User: The target is a VOC domain-containing protein from Actinomycetota: MTVQHVLAVVPVSDLENAREWYSRLFDRDPDNNPMPTLVEWQVLAGAWVQVFVDPERAGYAQVNLAVDDLDAAVADVAGRGVEVGETADANKGVRLAPIADPDGNVITLIGGFRPVYDEGR

The starting binder is a nanobody: QVQLVESGGGLVQPGGSLRLSCAASGFTFGFYIMNWYRQVPGQGLEWVTSIGLVGKARYADSVKGRFTVSRDNPKSTVSLQMNSLKPEDTGVYYCMALLNAYFGLGHWGQGTQVTVSS

Backbone model:
């Protein structure tokens, strides 16, 4: 199996409302609108956040976005008028800043994420 | 000083009603998915219901139509209205707040006993 893309689906109840909110979060318009019920942003090469109308599932999605400088990312997002929750500490220096969309889906900014965690080496 | 404190448990006859409450303190309540779990003696924990940040509820099939979960974000409380109670609903009911499952960030209450018996 050769995976070429990963697409995270965020279910929402109202596409126009979510489109405006996520455009503010990402500070740009959607990269694609392939269907009347779907908009999407490429958040890095081969990785996408899809905002799709699915009222039954809306409000329970969680997406973690690992960033290089959490404090700067939080300040940037907050400066665009998006409320960011209190930063929580996790194990091994990982920090989490939660963001809730209009349906209550949670987009969490992650600081200190590493693809490999040493056991003290 | 994170706390979740459940209340409202007790003894009730089959077909009766109870309302459980969970009061939260020491964390930003509005960013947590709130959950109710129950422990039946001699069995594992059973998921009962969840309520999302903006009030969308989900229920286990065994309680759907009989139980109603609600939250009050300004008051940092979650409530569980339990109607048409059955003996199999007997157990210790726990409030649980979940911020992020992948990093194990969540909080548990101490539980409240619900007993449904003739």
């Amino acid at each position: 199996m050769t995976v070429q893309h990963v697409l995270a689906v965020v279910p929402v109840s109202d596409l126009e409302n979510a489109r405006e909110w996520y455009s503010r979060l990402f500070d740009r318009d959607p990269d694609n609108n392939p269907m009347p019920t779907l908009v999407e942003w490429q958040v890095l090469a081969g990785a996408w956040v899809q905002v799709f109308v699915d009222p039954e599932r809306a409000g329970y999605a969680q997406v973690n976005l690992a960033v290089d400088d959490l404090d700067a990312a939080v300040a940037d997002v907050a400066g665009r008028g998006v409320e960011v929750g209190e930063t929580a500490d996790a194990n091994k220096g990982v920090r989490l800043a939660p963001i809730a969309d209009p349906d209550g889906n949670v987009i969490t900014l992650i600081g200190g994420f590493r693809p490999v965690y040493d056991e003290g080496r | 000083q994170v706390q979740l404190v459940e209340s409202g448990g007790g003894l009730v006859q089959p077909g009766g009603s109870l309302r459980l409450s969970c009061a939260a303190s020491g964390f930003t309540f509005g960013f947590y998915i709130m959950n109710w779990y129950r422990q039946v003696p001699g069995q594992g924990l059973e998921w009962v219901t969840s309520i999302g940040l903006v009030g969308k509820a989900r229920y286990a099939d065994s309680v759907k139509g009989r139980f109603t979960v609600s939250r009050d974000n300004p008051k940092s409380t979650v409530s569980l209205q339990m109607n048409s109670l059955k003996p199999e609903d007997t157990g210790v009911y726990y409030c649980m707040a979940l911020l992020n499952a992948y990093f194990g960030l969540g909080h548990w209450g101490q539980g409240t006993q619900v007993t449904v018996s003739s």

Where do they meet?

Model: On a set of target strands and their adjoining loops. The binder's CDR1 reaches target Glu83, Gly85 and Pro98, CDR2 gathers around target Tyr60, and CDR3 covers a hydrophobic patch around target Leu96. Numbering is sequential along each chain. All structures and outcomes here are computed rather than measured.

User: True or false: in the first trial, the CDR2 replacements I51V, G52H and L53I boost affinity.

Model: False; predicted affinity goes down. In the starting binder, Ile51 grazes target Tyr60, the Gly52 backbone hydrogen-bonds to it, and Leu53 rests against target Gly104 and Val106. The variant cannot be placed reliably, so the cause is unclear. The starting design remains the current lead.

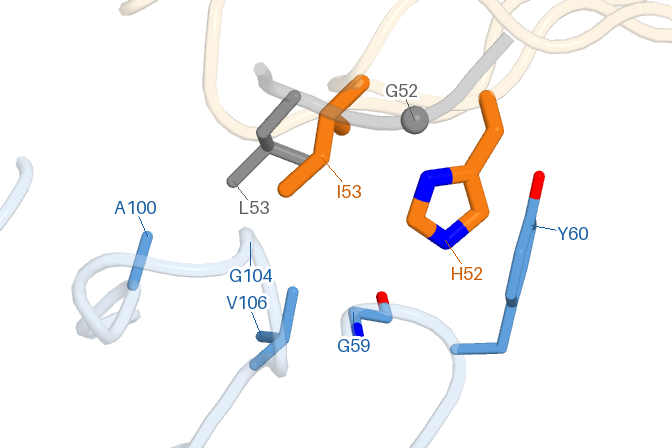
L53I and G52H near target Tyr60 and Val106, with old side chains gray, new ones orange and target residues blue. The close-ups each come from a single predicted structure, whose polar contacts are dashed; the text goes by what most predictions agree on, which may be fewer bonds.

User: N100T, F103Y and L105N in CDR3: good idea or bad idea?

Model: Bad idea; predicted binding drops sharply. Binder Asn100 hydrogen-bonds to target Asn64, and all three original residues touch target Leu96. No dependable pose emerges, but added polarity may suit this greasy patch poorly.

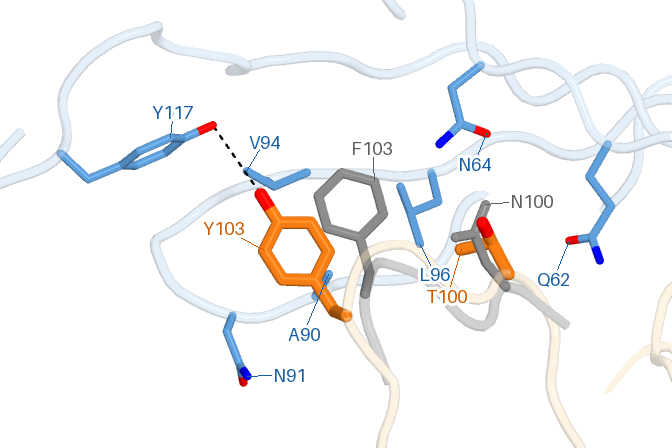
F103Y and N100T near target Asn64, Val94 and Leu96.

User: Any binding benefit from L105V alone?

Model: None; it's a predicted liability. Valine keeps leucine's contacts with target Ala90 and Leu96, yet binder Ser50 and Gly52 lose their backbone hydrogen bonds to target Tyr60. The local contacts don't explain that distant change.

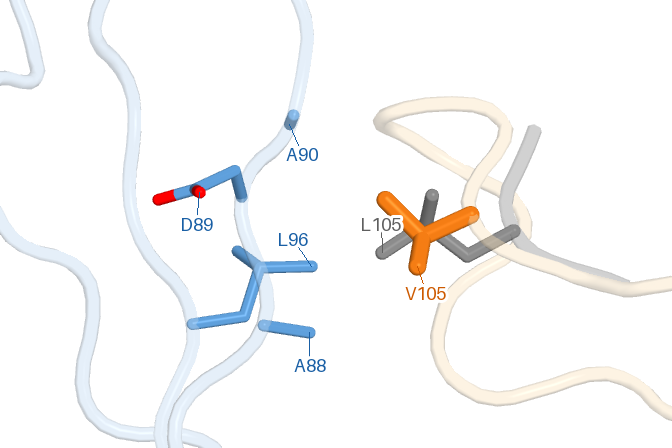
L105V beside target Ala90 and Leu96.

User: True or false: R58F in CDR2 raises affinity.

Model: False; modelled affinity falls steeply. Binder Arg58 lies against target Tyr60, and with phenylalanine there is no trustworthy pose. A rigid ring seems a poor substitute for the flexible, charged arginine.

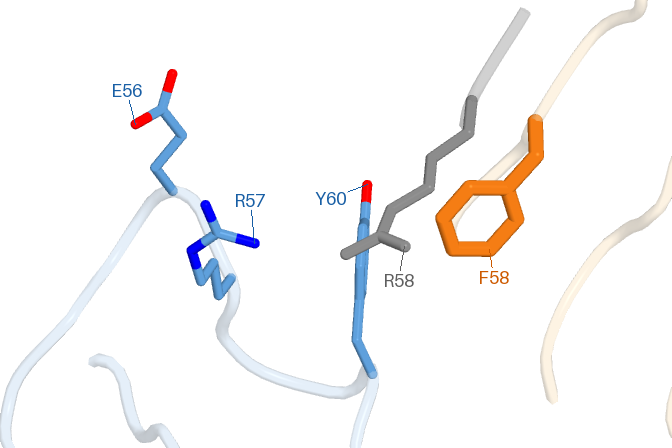
R58F near target Glu56, Arg57 and Tyr60.

User: S50Y, L53P and L105N: good or bad for binding?

Model: Bad; predicted binding is far weaker. Originally, binder Ser50 bonds through its backbone to target Tyr60, while the two leucines cover target Val106 and Leu96. The variant's placement is uncertain; crowding, proline's constrained backbone or lost hydrophobic contact could each contribute.

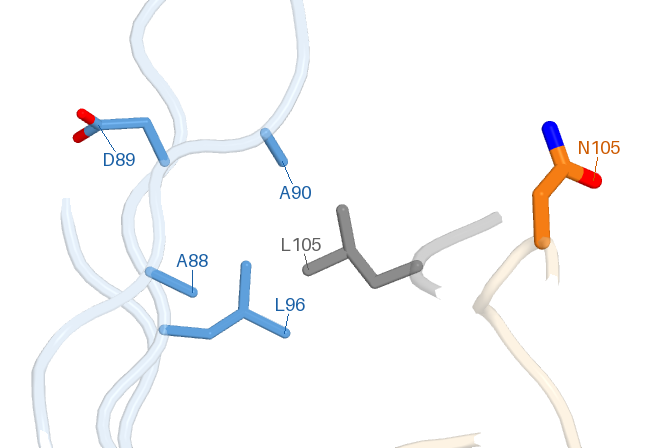
L105N, overlaid on the earlier design's pose, near target Ala90 and Leu96.

User: Any benefit from V54H, A57L and Y102N?

Model: None; they're a large predicted liability. Binder Val54 sits against target Asp103, while binder Ala57 and Tyr102 only brush target Tyr60 and Asn64, respectively. Without a reliable new pose, the loss goes unexplained.

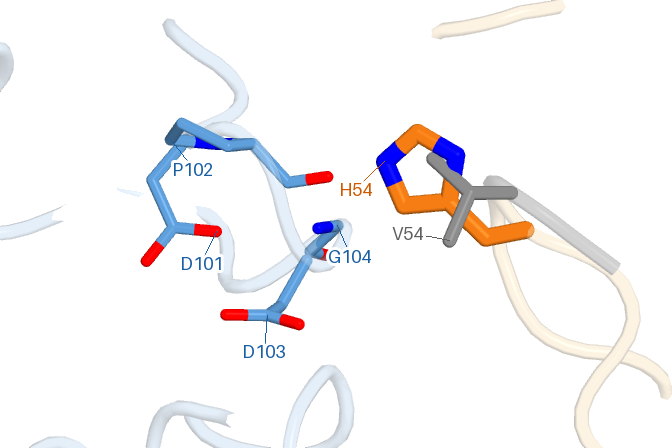
V54H near target Asp103 and Gly104.

User: True or false: I33T in CDR1 improves affinity.

Model: False; computed affinity declines. Binder Ile33 leans on target Tyr60. Smaller, more polar threonine may cover that ring less well, though its position is unresolved.

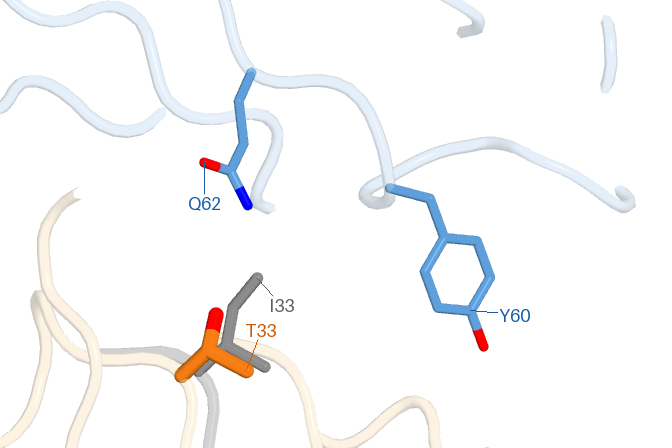
I33T near target Tyr60 and Gln62.

User: Is Y102L in CDR3 a good idea or a bad one?

Model: A bad one; expected binding drops. Binder Tyr102 only skims target Asn64, yet leucine leaves the complex without a convincing pose. So faint a contact doesn't account for the result.

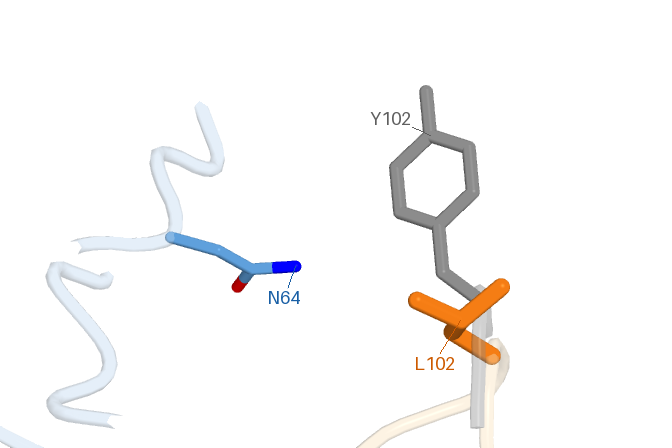
Y102L near target Asn64.

User: Any benefit from G52N in CDR2?

Model: Yes, a predicted benefit. Binder Asn52 keeps glycine's backbone hydrogen bond to target Tyr60, nestles against that residue and adds hydrogen bonds to the backbone of target Gly59 and Asp103. Its small amide appears to bridge two target loops, outweighing a lost contact between binder Lys56 and target Glu56. G52N joins the current lead.

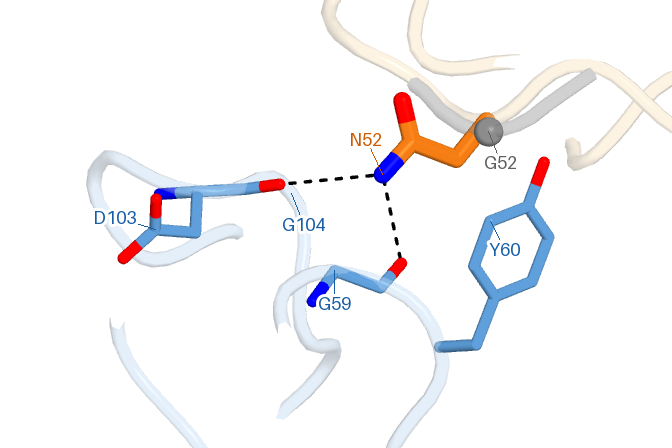
G52N among target Gly59, Tyr60 and Asp103.

User: True or false: adding R58E, L99F and A101Y boosts affinity.

Model: False; predicted affinity plunges. Binder Glu58 still touches target Tyr60, and binder Phe99 extends leucine's contact with target Pro98 to Ala88 and Leu96. Binder Tyr101 loses alanine's light touch on target Gln62. Charge reversal or bulk may be responsible, but the contacts don't settle it.

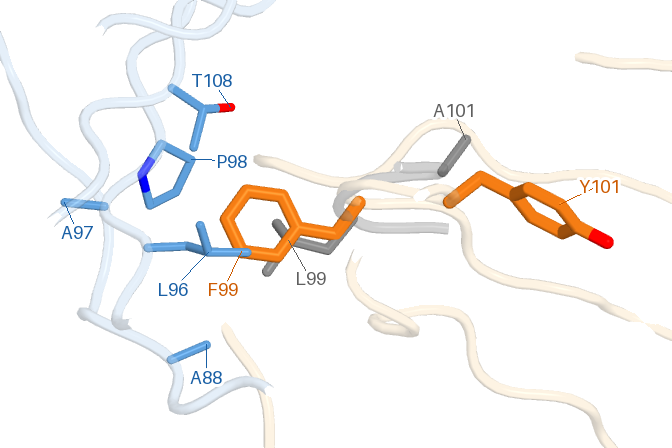
L99F and A101Y near target Ala88, Leu96 and Pro98.

User: L53F, N100S and Y102H: good idea or bad?

Model: Bad; modelled binding weakens greatly. Binder Phe53 keeps contact with target Ala100 and Val106, and binder His102 still just grazes target Asn64. The shorter binder Ser100 loses the hydrogen bond to target Asn64 and most contact with target Leu96, a plausible cause that this trial doesn't isolate.

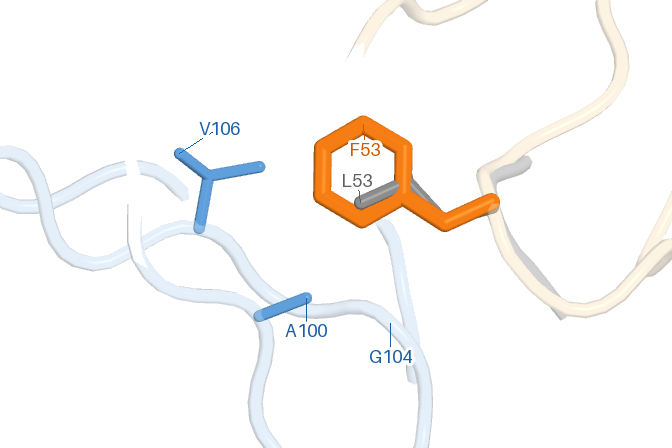
L53F beside target Ala100, Gly104 and Val106.

User: Anything gained from V54G, A57S and L105V?

Model: No; they're a predicted liability. Binder Gly54 gives up valine's packing against target Asp103 and Gly104, while the other two positions keep their contacts. Binder Ile33 and Ser50 also slip off target Tyr60, and gains elsewhere apparently don't compensate.

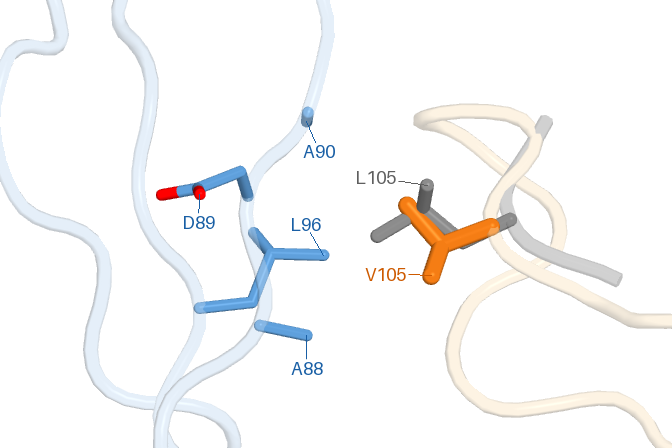
L105V near target Ala88, Ala90 and Leu96.

User: True or false: F31L in CDR1 strengthens binding.

Model: False; computed affinity goes down. Binder Phe31 spans target Glu83, Gly85 and Pro98, whereas leucine reaches only Gly85. A broad ring probably suits the exposed backbone around a glycine better.

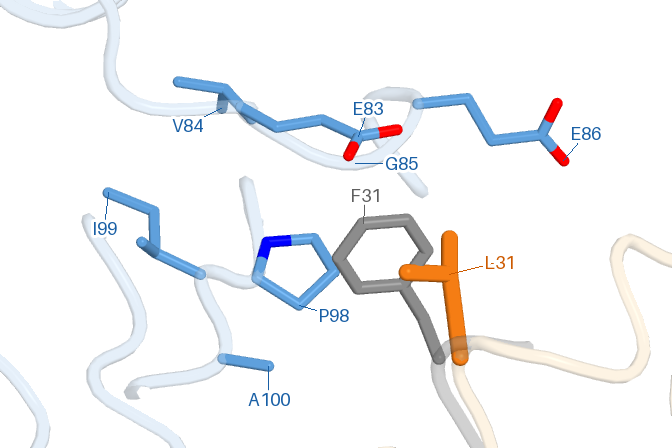
F31L near target Glu83, Gly85 and Pro98.

User: G30K, A57P and L99M: good idea or bad?

Model: Good idea; predicted affinity rises. Where glycine had no stable partner, binder Lys30 forms a salt bridge with target Glu83. Flexible binder Met99 reaches target Leu96 as well as Pro98, while binder Pro57, like alanine, hardly meets target Tyr60. Binder Ser50 lets go of Tyr60, but the gains seem to outweigh that. All three enter the current lead, with no separate credit.

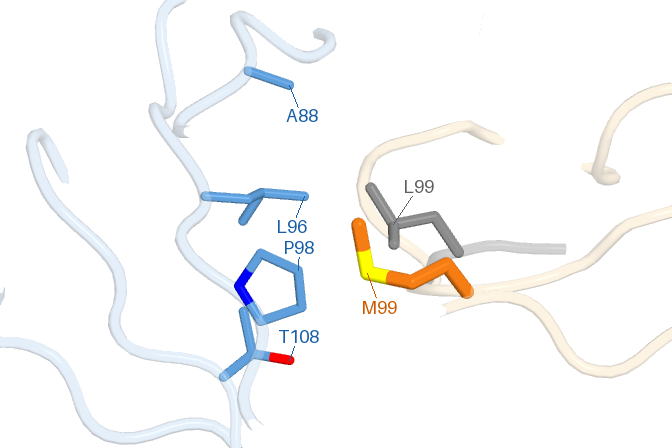
L99M beside target Leu96 and Pro98.

User: Any benefit from T28K in CDR1?

Model: None; predicted binding suffers. Lysine settles against target Glu86, which threonine only brushed, but forms no salt bridge. Binder Phe31 loses target Ala100 and CDR3 contacts shuffle, leaving no clear cause.

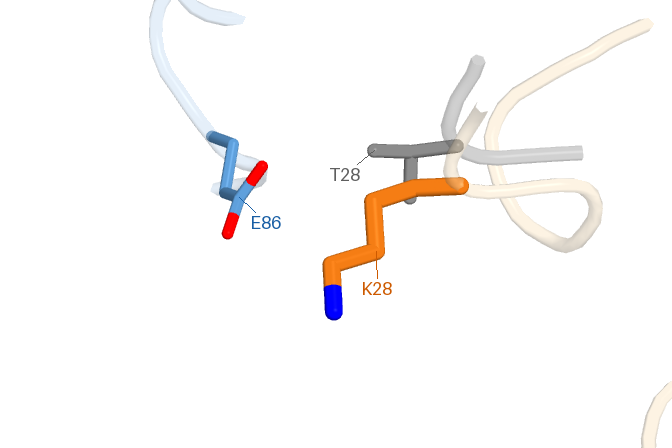
T28K beside target Glu86.

User: True or false: F31Y, K56R and G104R raise affinity.

Model: False; expected affinity falls a long way. Binder Lys56 hydrogen-bonds to the backbone of target Pro55, Glu56 and Ala58. Arginine trades those bonds for a salt bridge with target Asp103, suggesting that lysine's compact tip fits the loop better. However, binder Tyr31 also loses target Ala100 and binder Arg104 finds no lasting partner, so the blame is uncertain.

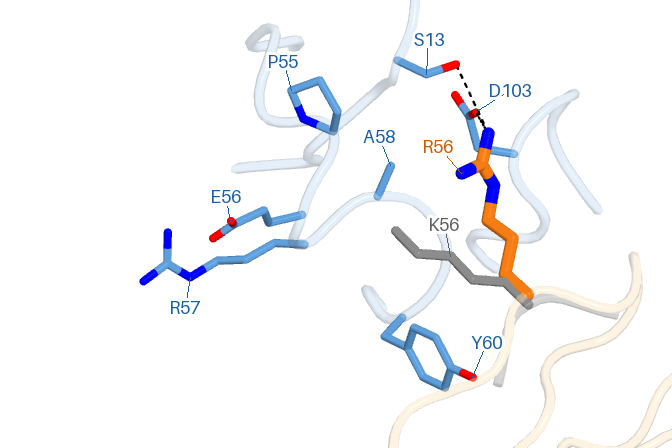
K56R near target Pro55, Glu56, Ala58 and Asp103.

User: T28D, F103I and L105V: good or bad?

Model: Good; modelled affinity rises. Binder Asp28 hydrogen-bonds to the backbone of target Glu86, despite their like charges. Binder Ile103 gives up target Ala90, keeps Leu96 and bonds through its own backbone to target Asn91. Binder position 105 has no stable contact before or after. The new hydrogen bonds may explain the gain, and all three replacements pass into the current lead.

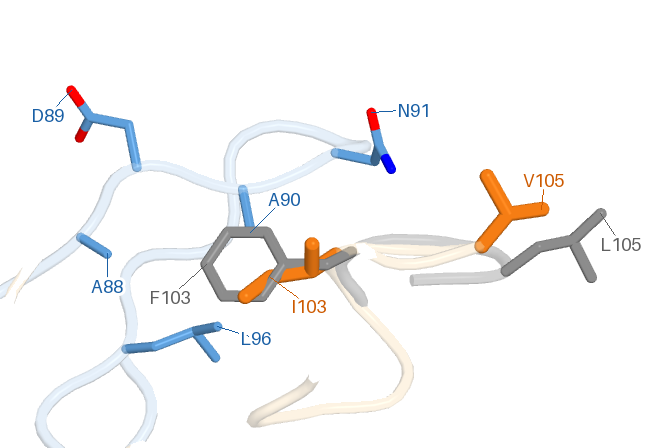
F103I and L105V near target Ala90, Asn91 and Leu96.

User: Any benefit from F31L, N100G and Y102G?

Model: None; the predicted loss is large. In the current lead, binder Asn100 hydrogen-bonds to target Asn64 and Thr108, while binder Tyr102 now bonds to target Asn91 and covers target Val94, Leu96 and Ile110. The glycines lose all of this and may loosen CDR3. Binder Leu31 covers less than phenylalanine, and binder Asp28 and Lys30 lose their bonds too.

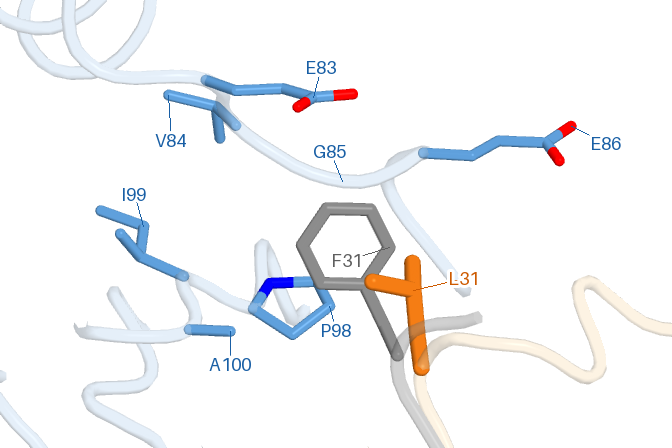
F31L near target Gly85, Pro98 and Ala100.

User: True or false: N52R, K56G and M99L boost affinity.

Model: False; predicted affinity drops heavily. The replacements remove the binder's Asn52 and Lys56 side chains, which bond to target backbone around Tyr60, and undo the methionine that reaches target Leu96. No credible pose results, so lost anchoring is only an inference.

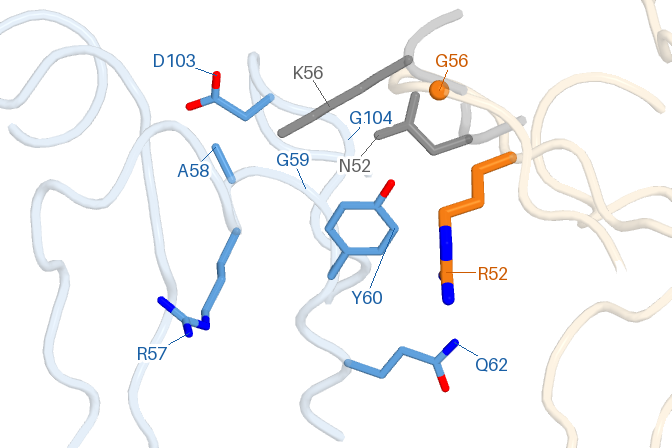
N52R and K56G near target Ala58, Gly59, Tyr60 and Asp103.

User: Which design comes out best overall?

Model: The one carrying T28D, G30K, G52N, A57P, L99M, F103I and L105V. It has a confidently modelled interface and is predicted to bind far better than the start: QVQLVESGGGLVQPGGSLRLSCAASGFDFKFYIMNWYRQVPGQGLEWVTSINLVGKPRYADSVKGRFTVSRDNPKSTVSLQMNSLKPEDTGVYYCMALMNAYIGVGHWGQGTQVTVSS

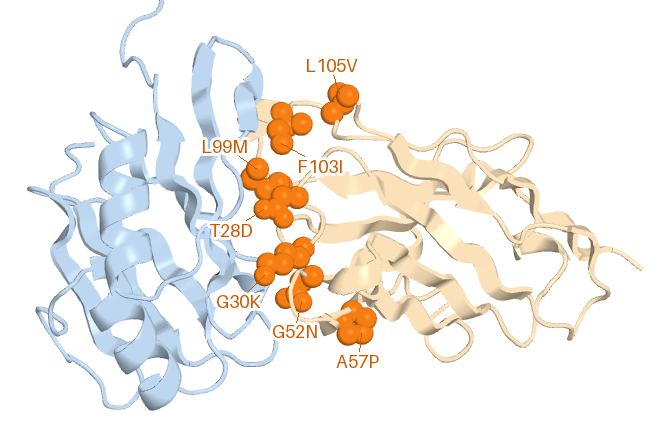
The final complex, with the target pale blue, the binder pale orange and side chains that differ from the start as orange spheres.

User: What does this target want from a binder?

Model: The predictions favor hydrogen bonds to exposed target backbone, supported by hydrophobic packing. Around target Tyr60, that means the binder's small Asn52 amide and Lys56 amine, with Ile33 and Arg58 against the tyrosine and aliphatic Leu53 and Val54 nearby. In CDR1, they favor aromatic Phe31 over target Gly85 and Pro98. In CDR3, they favor Asn100 for hydrogen bonding, with Met99, Tyr102 and Ile103 covering target Leu96. Binder Asp28 and Lys30 add polar links to target Glu86 and Glu83, though these, like Met99 and Ile103, are supported only in combination.

The predictions argue against shrinking binder Phe31, Ile33 or Tyr102, putting phenylalanine at binder position 58, and combinations that strip binder Lys56 or Asn100. They also give no reason to assume that extra bulk or an opposite charge helps by itself.